Engineer: The target is a DUF3197 domain-containing protein from Deinococcus.

Target sequence: MTFTRLLPDTLGFSGAPEATLKAVLTRFQGSDLAGARLILLTDRQGERSVARYAALIELPSRGTADSVALALSAPAFGPHYGPAGTAALLELVQWAETNGLPLRETVLSGPEFHRLSDEPSEAEVRHLIAASSPSDPGIYTTGKNVTAGL

Starting antibody Fv, with heavy (HC) and light (LC) chains each numbered sequentially: VH: EVQLQQSGPGLVKPSQTLSLTCAISGDSINSPNVHWNWIRQSPSRGLEWLGRTNPYLSGANDYAVSVKSRITINPDTSKNQFSLQLNSVTPEDTAVYYCARIKFIFFPGPGGPVEMVWGQGTMVTVSS VL: QAVVTQPASVSGSPGQSITISCTGTSSDIGYLFFVSWYQQHPGKAPKLIIYEDSFRRSGISYRFSGSKSGNTASLTISGLQAEDEANYYCSSTGDDDSFGGGTKVTVL

Here is the predicted structure of the unmutated complex.
């Protein structure tokens, strides 16, 4: 019994919301998303109005070998990157909802979040997944949350 | 040093609500990357995870499917504690109940040592 | 109901090595999920000894080792000693933090 590589495909460009969103959606175009999850990695430090996010997406394999497809986006989502960052996060979360992906969130310190750009090891990726908690898509998609949170 | 101190009644009648509290000292309930769990143990079923909360995140909780319709875990940040409520209990809910703190350390390497602290346990008997 | 399966008991003589298995489906114990091992002596809370499949918690004897291959995790106790007589539980930190049913280790 063997595992396939856990290291994620790295997608998009830091601080480029539209290009990074496109890279993520293109990576999974035509994929069977059954069992997939979206994990938002964040350095929000308790304030969603300035939060930044990277997306970690896991898609389990159905073949005879145990394997997982992983994609890790560059940090490009959320209000930290202005209105385009907010819009890209909304569209990413809506894509996850439309495709039935459960949404989870992992909070990182600033240094830990910066470390993501250094290609995390297999154990570090598994740790980020295991430490995630369920999140409500409505936090990211409702205009009420955006306007009421200010 | 982090310590978890449990409190709550040891006897609950069938159909009533089981309520337990876990008080935290030496850490904040709002610590990021920390999951605050309830786990129970009975002679017939062994250890059974019930659910967890991380109030630093969205406040969303994970609950075990077997109890999801009856369980609530409530953090209380002002008192630095979290509670378990299990509704409509039956004798099958008789167990020792534990609260537990699990912390992950993401970097460097595979992650540092997992910090794990258990409360002292509370024997809860469901009986008329 | 246990999502992962352990043997009910394992026994060995002092100085021997024993292995406890923990088996489930790929959705319970597969590639993405951590396996932890707990030791529990009577009347005490469980004690984490192995985390993230194979890492020993600080202060745990090198006689304890963990591994995972496919959908099976293993705890090995080498140089078996009387104080190792306890119940041992595996858990998966996946969707529900599933626990195995426990394995009673007897030192003969």
């Amino acid at each position: 019994m063997t595992f396939t590589r856990l290291l994620p495909d790295t997608l998009g460009f830091s601080g480029a919301p539209e290009a990074t969103l496109k890279a993520v959606l293109t990576r999974f175009q035509g994929s069977d998303l059954a069992g997939a999850r979206l994990i938002l990695l964040t350095d929000r430090q308790g304030e969603r109005s300035v939060a930044r996010y990277a997306a970690l997406i896991e898609l389990p394999s159905r073949g005879t070998a145990d394997s997982v497809a992983l994609a890790l986006s560059a940090p490009a989502f959320g209000p930290h990157y202005g209105p385009a960052g907010t819009a890209a996060l909304l569209e990413l979360v809506q894509w996850a909802e439309t495709n039935g992906l459960p949404l989870r969130e992992t909070v990182l310190s600033g240094p830990e979040f910066h470390r993501l750009s250094d290609e995390p090891s297999e154990a570090e990726v598994r740790h980020l997944i295991a430490a995630s908690s369920p999140s409500d898509p409505g936090i990211y998609t409702t205009g009420k949350n955006v306007t009421a949170g200010l | 040093e982090v310590q978890l101190q449990q409190s709550g009644p040891g006897l609950v009648k069938p159909s009533q609500t089981l309520s337990l509290t876990c008080a935290i000292s030496g850490d904040s309930i709002n610590s990021p990357n920390v999951h605050w769990n309830w786990i129970r143990q009975s002679p017939s079923r062994g250890l059974e995870w019930l659910g967890r909360t991380n109030p630093y995140l969205s406040g969303a909780n994970d609950y075990a499917v077997s109890v999801k319709s009856r369980i609530t875990i409530n953090p209380d940040t002002s008192k630095n504690q979290f509670s378990l409520q299990l509704n409509s209990v039956t004798p099958e809910d008789t167990a020792v109940y534990y609260c537990a703190r699990i912390k992950f350390i993401f970097f460097p390497g595979p992650g540092g040592p997992v910090e794990m602290v258990w409360g002292q346990g509370t024997m809860v008997t469901v009986s008329s | 109901q246990a999502v992962v399966t352990q043997p009910a008991s394992v026994s060995g003589s002092p100085g021997q090595s024993i292995t406890i298995s923990c088996t489930g489906t790929s959705s319970d114990i597969g590639y993405l999920f951590f396996v932890s091992w707990y030791q529990q002596h009577p009347g005490k809370a469980p004690k984490l000894i192995i985390y993230e499949d194979s890492f020993r918690r600080s202060g745990i004897s090198y006689r304890f080792s963990g591994s995972k291959s496919g959908n099976t995790a293993s705890l090995t106790i080498s140089g078996l000693q009387a104080e190792d007589e306890a119940n041992y539980y595996c858990s998966s930190t996946g969707d529900d933090d599933s626990f195995g049913g426990g394995t009673k280790v007897t030192v003969l």

Analyst: All structures here are predicted, and each outcome comes from comparing modelled interfaces, not from measurement.

Engineer: What happens with HC Y56Q, HC F106R and LC Y31H together?

Analyst: The mutant ranks worse than the start. Originally, HC Y56 in CDR-H2 hydrogen-bonds to target R44 and G46, HC F106 in CDR-H3 lies against a patch including target L108 and L128, and LC Y31 in CDR-L1 touches target F3 and L6. Polar replacements may suit these surfaces poorly, but the mutant cannot be placed reliably, so the cause stays open.

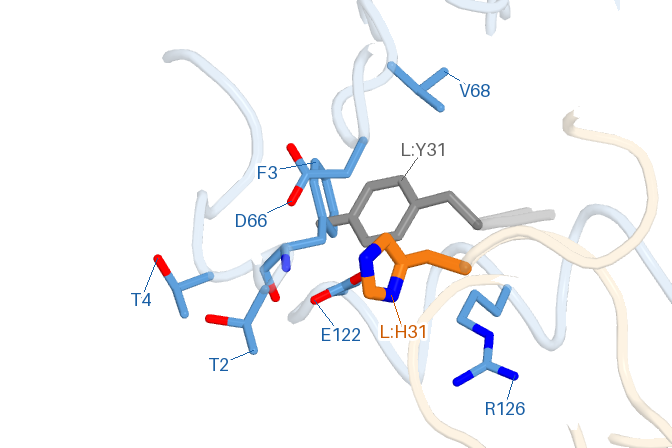
LC Y31H near target F3, E122 and R126, with the old side chain gray, the new one orange and target residues blue. Only one of the repeated predictions is pictured each time, with dashes for its possible hydrogen bonds; only those that persist from model to model count as bonds in the text.

Engineer: And HC H35M with HC F104N?

Analyst: This pair is expected to give a weaker binder. HC H35 in CDR-H1 hydrogen-bonds to target S133 and the A131 backbone, while HC F104 in CDR-H3 covers target A130 and A131. Methionine cannot reproduce those bonds and asparagine offers less nonpolar surface, though without a dependable pose either explanation is tentative.

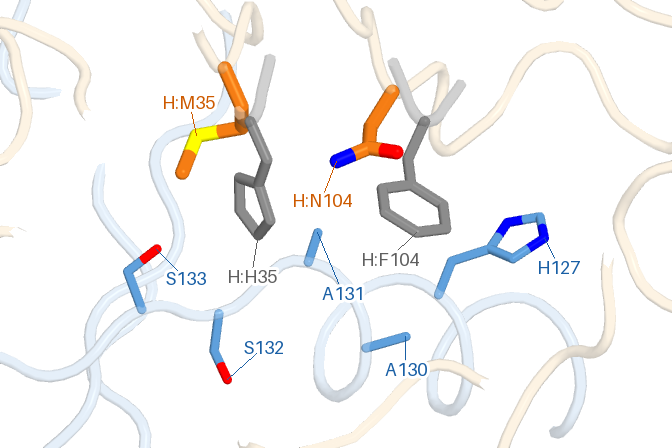
HC H35M and HC F104N beside target A130, A131 and S133.

Engineer: What about HC F106L alone?

Analyst: It ranks better and becomes the working design. Leucine gives up target L108 and A131 but keeps T106, E112, H127 and L128, and its backbone gains a hydrogen bond to H127. Neighboring HC F107 now reaches target L128 too. A smaller hydrophobic side chain may let the loop settle more comfortably.

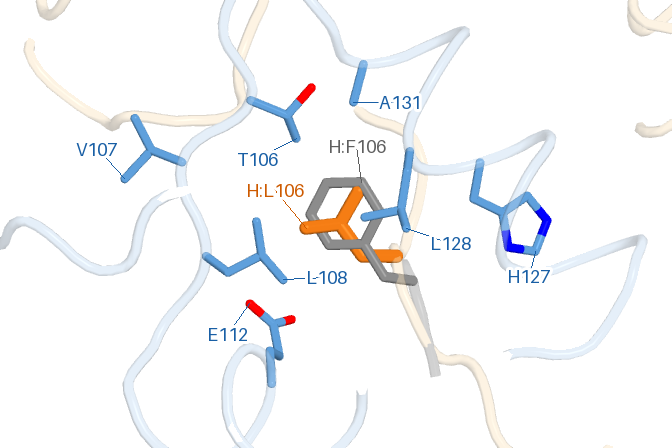
HC F106L among target T106, E112, H127 and L128.

Engineer: Suppose we add HC Y56P, HC F107Y and LC L32I.

Analyst: That mutant ranks far worse. In the working design, HC Y56 rests on target R44, G46 and V107, HC F107 on target E112, R115, E124 and L128, and LC L32 on target E58 and V68. Proline removes a ring and constrains the backbone, a plausible cost, but the new arrangement is too uncertain to separate the substitutions.

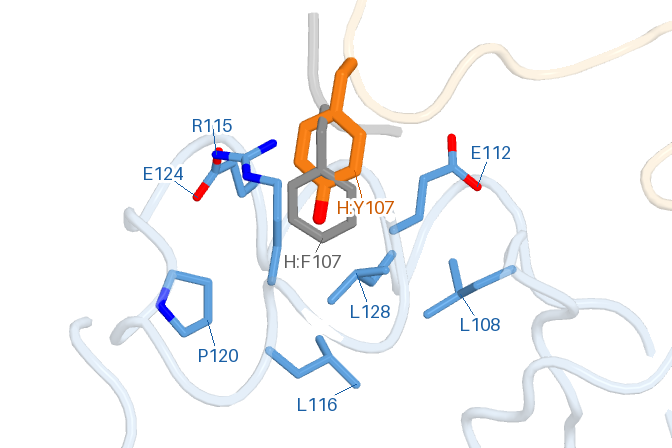
HC F107Y with target E112, R115, E124 and L128.

Engineer: How does HC F104Y fare?

Analyst: It ranks about the same and is not kept. Tyrosine covers target A131 as well as A130, and HC R52 gains a bond to the target S132 backbone, while HC Y56 loses packing against target G46. The site seems to tolerate a hydroxyl on the ring.

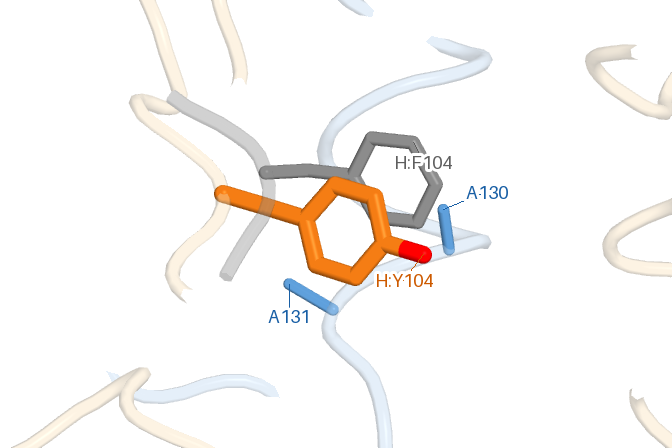
HC F104Y next to target A130 and A131.

Engineer: And HC L57R, in CDR-H2?

Analyst: The substitution is computed to be unfavorable. Leucine sits against target E105 and S133. Arginine forms a salt bridge with E105 and hydrogen bonds to target P134 and S135, but it also approaches target R44 and R48. Repulsion between positive charges probably outweighs the new bonds.

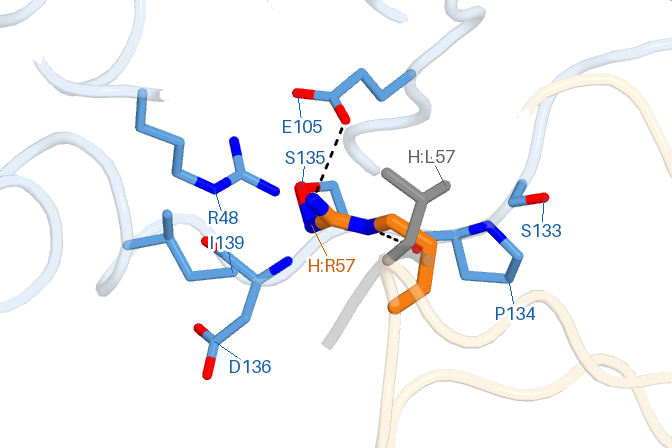
HC L57R near target R48, E105, P134 and S135.

Engineer: What do HC I105S and HC P113N do in CDR-H3?

Analyst: Together they rank better, and both enter the working design. The old and new residues at most graze the target, around H127. Elsewhere, HC N54 gains target S133, HC F104 gains target H127, and HC G59 forms a backbone-to-backbone hydrogen bond with target P134, although HC Y56 loses target G46. The benefit may be indirect, through loop shape.

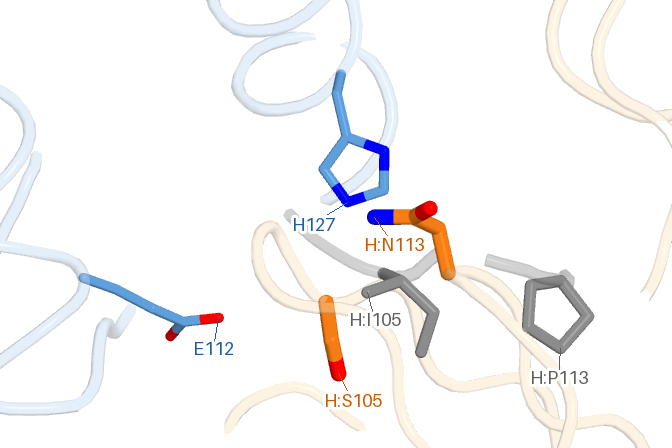
HC I105S and HC P113N with target E112 and H127.

Engineer: How about combining HC P32F, HC F107W and LC F34L?

Analyst: A weaker binder is expected. At HC 32 in CDR-H1, phenylalanine extends the contact with target V107 to L108 and S109, and HC W107 adds target R115 to P111 and E112. LC L34 in CDR-L1 keeps target R126 but drops H127 and A130, and the HC G59 backbone bond disappears. The bulkier residues may shift the fit, but no substitution is isolated.

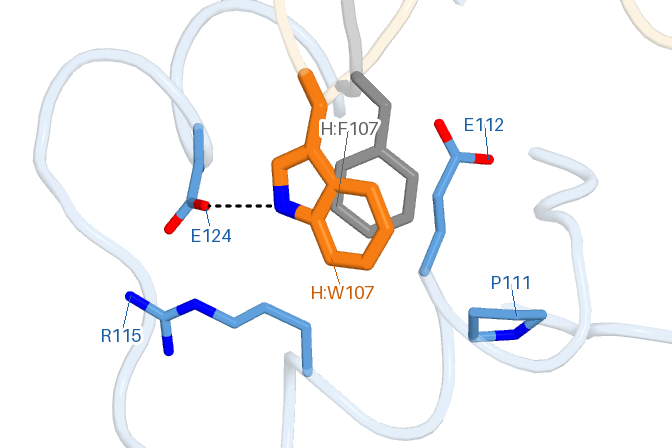
HC F107W beside target P111, E112 and R115.

Engineer: What about HC F107H by itself?

Analyst: It ranks far worse. The side chain leaves target P111 and E112 for R115 and E124, hydrogen-bonding to the latter. HC G59 loses its bond to target P134, and LC D95 its salt bridge with target R37. Phenylalanine's nonpolar ring may help position the whole Fv.

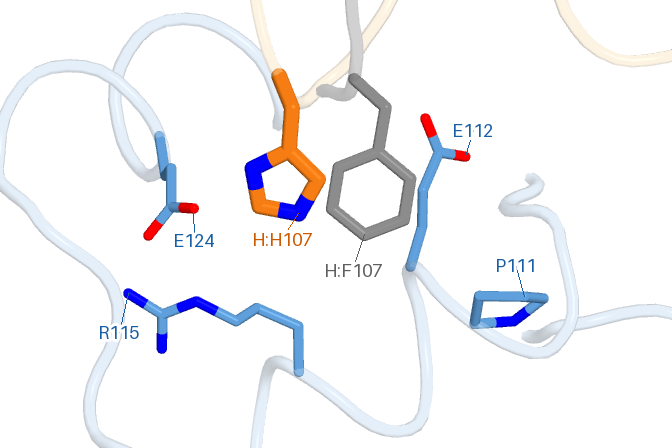
HC F107H among target P111, E112, R115 and E124.

Engineer: And HC P32R?

Analyst: This is computed to be strongly unfavorable. Arginine keeps proline's contact with target V107 and adds a salt bridge to target E112. However, HC N33 loses target V107, HC N54 loses target S133, and the HC G59 bond goes. Compact, rigid proline may support these surrounding contacts.

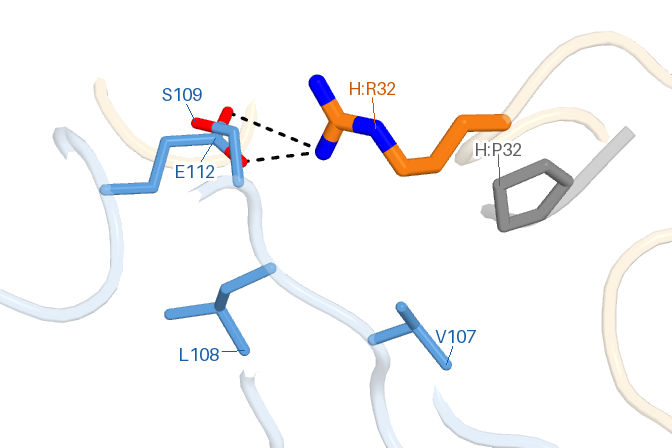
HC P32R near target V107 and E112.

Engineer: What if HC F107W is paired with HC F104I?

Analyst: The mutant ranks worse. Isoleucine adds target A130 to H127 and A131, and tryptophan again reaches target R115. Yet HC L106 comes away from target H127, and HC G59 again loses its bond. Extra local contact apparently fails to offset the disturbed fit.

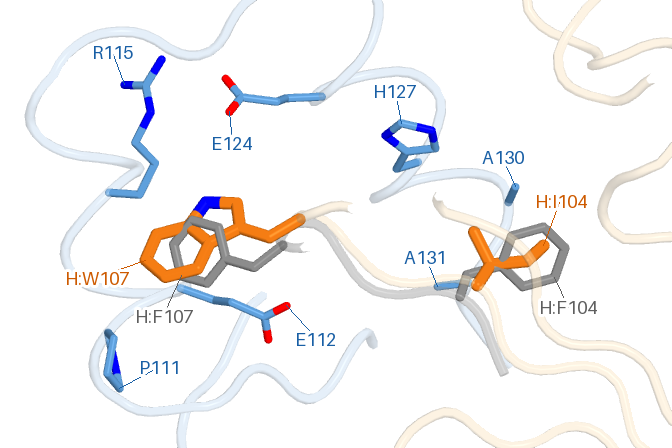
HC F104I and HC F107W with target P111, E112, R115, H127, A130 and A131.

Engineer: How does HC Y56V compare?

Analyst: It is expected to be a much weaker binder. Tyrosine lies against target R44 and V107, whereas valine makes only a backbone hydrogen bond to R44. HC P32 and HC N33 also lose target V107, and HC N54 loses target S133. Valine is probably too short to do the ring's job.

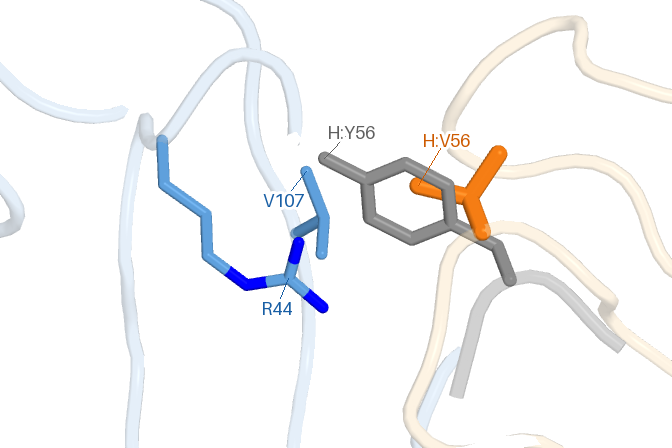
HC Y56V beside target R44 and V107.

Engineer: And HC G59L with LC D95I?

Analyst: That combination is computed to be unfavorable. Leucine has no lasting target contact, so glycine's bond to target P134 is gone. In CDR-L3, isoleucine touches target R37, R104 and I129 but cannot replace aspartate's salt bridges with those arginines. Either loss could matter.

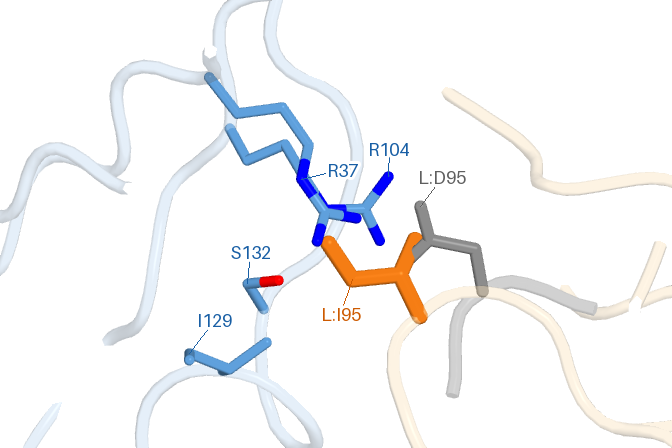
LC D95I with target R37, R104 and I129.

Engineer: What comes of HC Y56F, HC A60G and HC F104Y?

Analyst: This mutant ranks better and becomes the working design. HC F56 keeps target V107 and trades R44 for Q45, suggesting the hydroxyl is dispensable. HC 60 only brushes target P134 either way, HC Y104 adds target A130, and LC S26 gains a hydrogen bond to target D66. HC F104Y was neutral alone on an earlier design, so the credit remains unassigned.

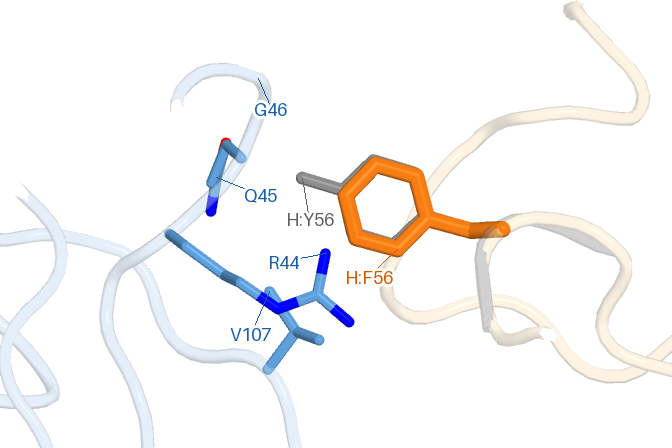
HC Y56F near target R44, Q45 and V107.

Engineer: What about HC P32S and HC G59S?

Analyst: They rank worse together. HC S32 hardly reaches target Q45 and V107, which proline presses against. HC S59 replaces glycine's backbone bond with hydrogen bonds to the backbones of target P134 and D136, while LC S26 loses target D66. The new polar contacts may not repay the lost packing.

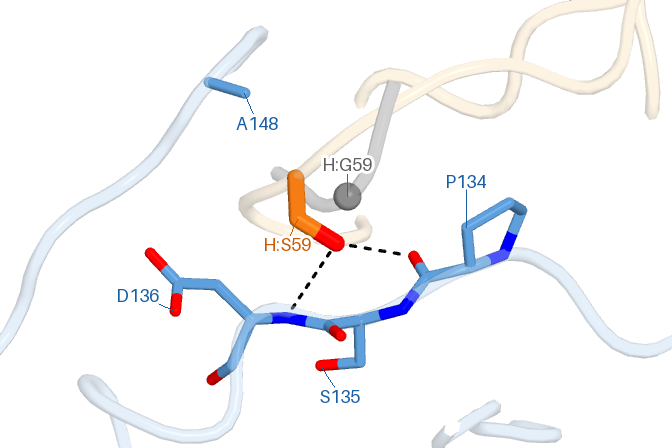
HC G59S beside target P134, S135 and D136.

Engineer: And HC G112P with LC F34L?

Analyst: The pair is expected to give a stronger binder and is kept. In CDR-H3, glycine has no consistent contact, whereas proline rests on target E124 and H127 and may stiffen the loop. LC L34 retains target R126 but releases A123 and H127. LC F34L also appeared in a mutant that ranked worse, so its own effect is unclear.

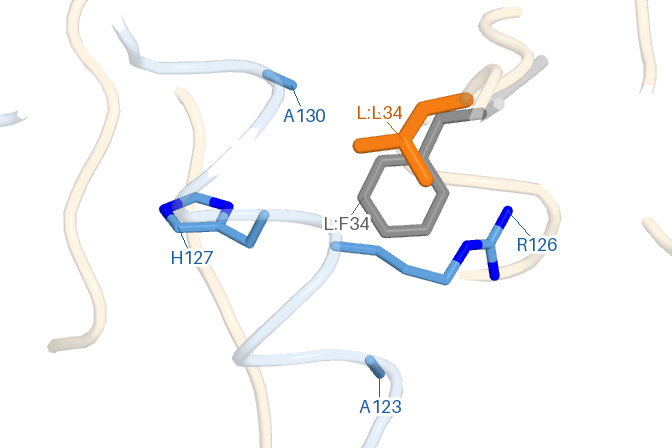
LC F34L with target A123, R126 and H127.

Engineer: Which design comes out best overall?

Analyst: That last mutant, which ranks far better than the start and has a confidently predicted interface. It carries HC Y56F, A60G, F104Y, I105S, F106L, G112P and P113N, plus LC F34L.

Its sequence is: VH: EVQLQQSGPGLVKPSQTLSLTCAISGDSINSPNVHWNWIRQSPSRGLEWLGRTNPFLSGGNDYAVSVKSRITINPDTSKNQFSLQLNSVTPEDTAVYYCARIKYSLFPGPGPNVEMVWGQGTMVTVSS VL: QAVVTQPASVSGSPGQSITISCTGTSSDIGYLFLVSWYQQHPGKAPKLIIYEDSFRRSGISYRFSGSKSGNTASLTISGLQAEDEANYYCSSTGDDDSFGGGTKVTVL

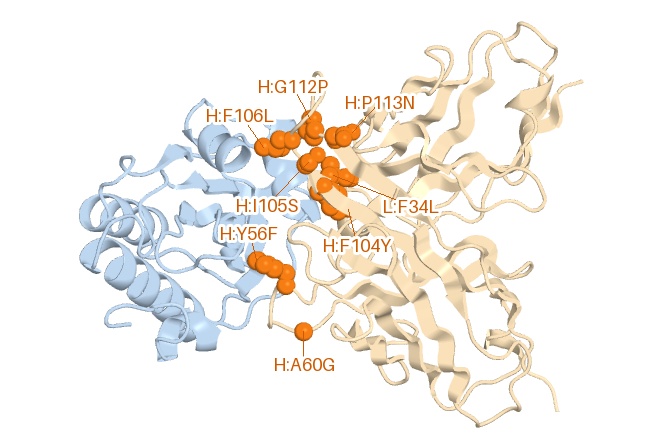
The final complex, with the target pale blue, the binder pale orange and side chains that differ from the start as orange spheres.

Engineer: So what does this target want from a binder?

Analyst: The predictions favor hydrophobic cover on its helices: leucine at HC 106 against target E112 and H127, phenylalanine at HC 107 against target P111 and E112, and an aromatic ring at HC 104 over target A130 and A131. Around target V107, they favor a ring at HC 56 and proline at HC 32. Serine at HC 105, proline at HC 112 and asparagine at HC 113 also fit, though each arrived with another substitution.

The best model retains polar anchors too. HC H35 and HC N54 hydrogen-bond to target S133, and HC G59 to the target P134 backbone. HC D62, LC D53 and LC D95 pair with target R104, R126 and R37, respectively.

The predictions argue against arginine at HC 57 or HC 32, histidine at HC 107 and valine at HC 56. Each makes a new hydrogen bond or salt bridge yet ranks worse, so a gained bond should be weighed against nearby like charges and packing lost elsewhere.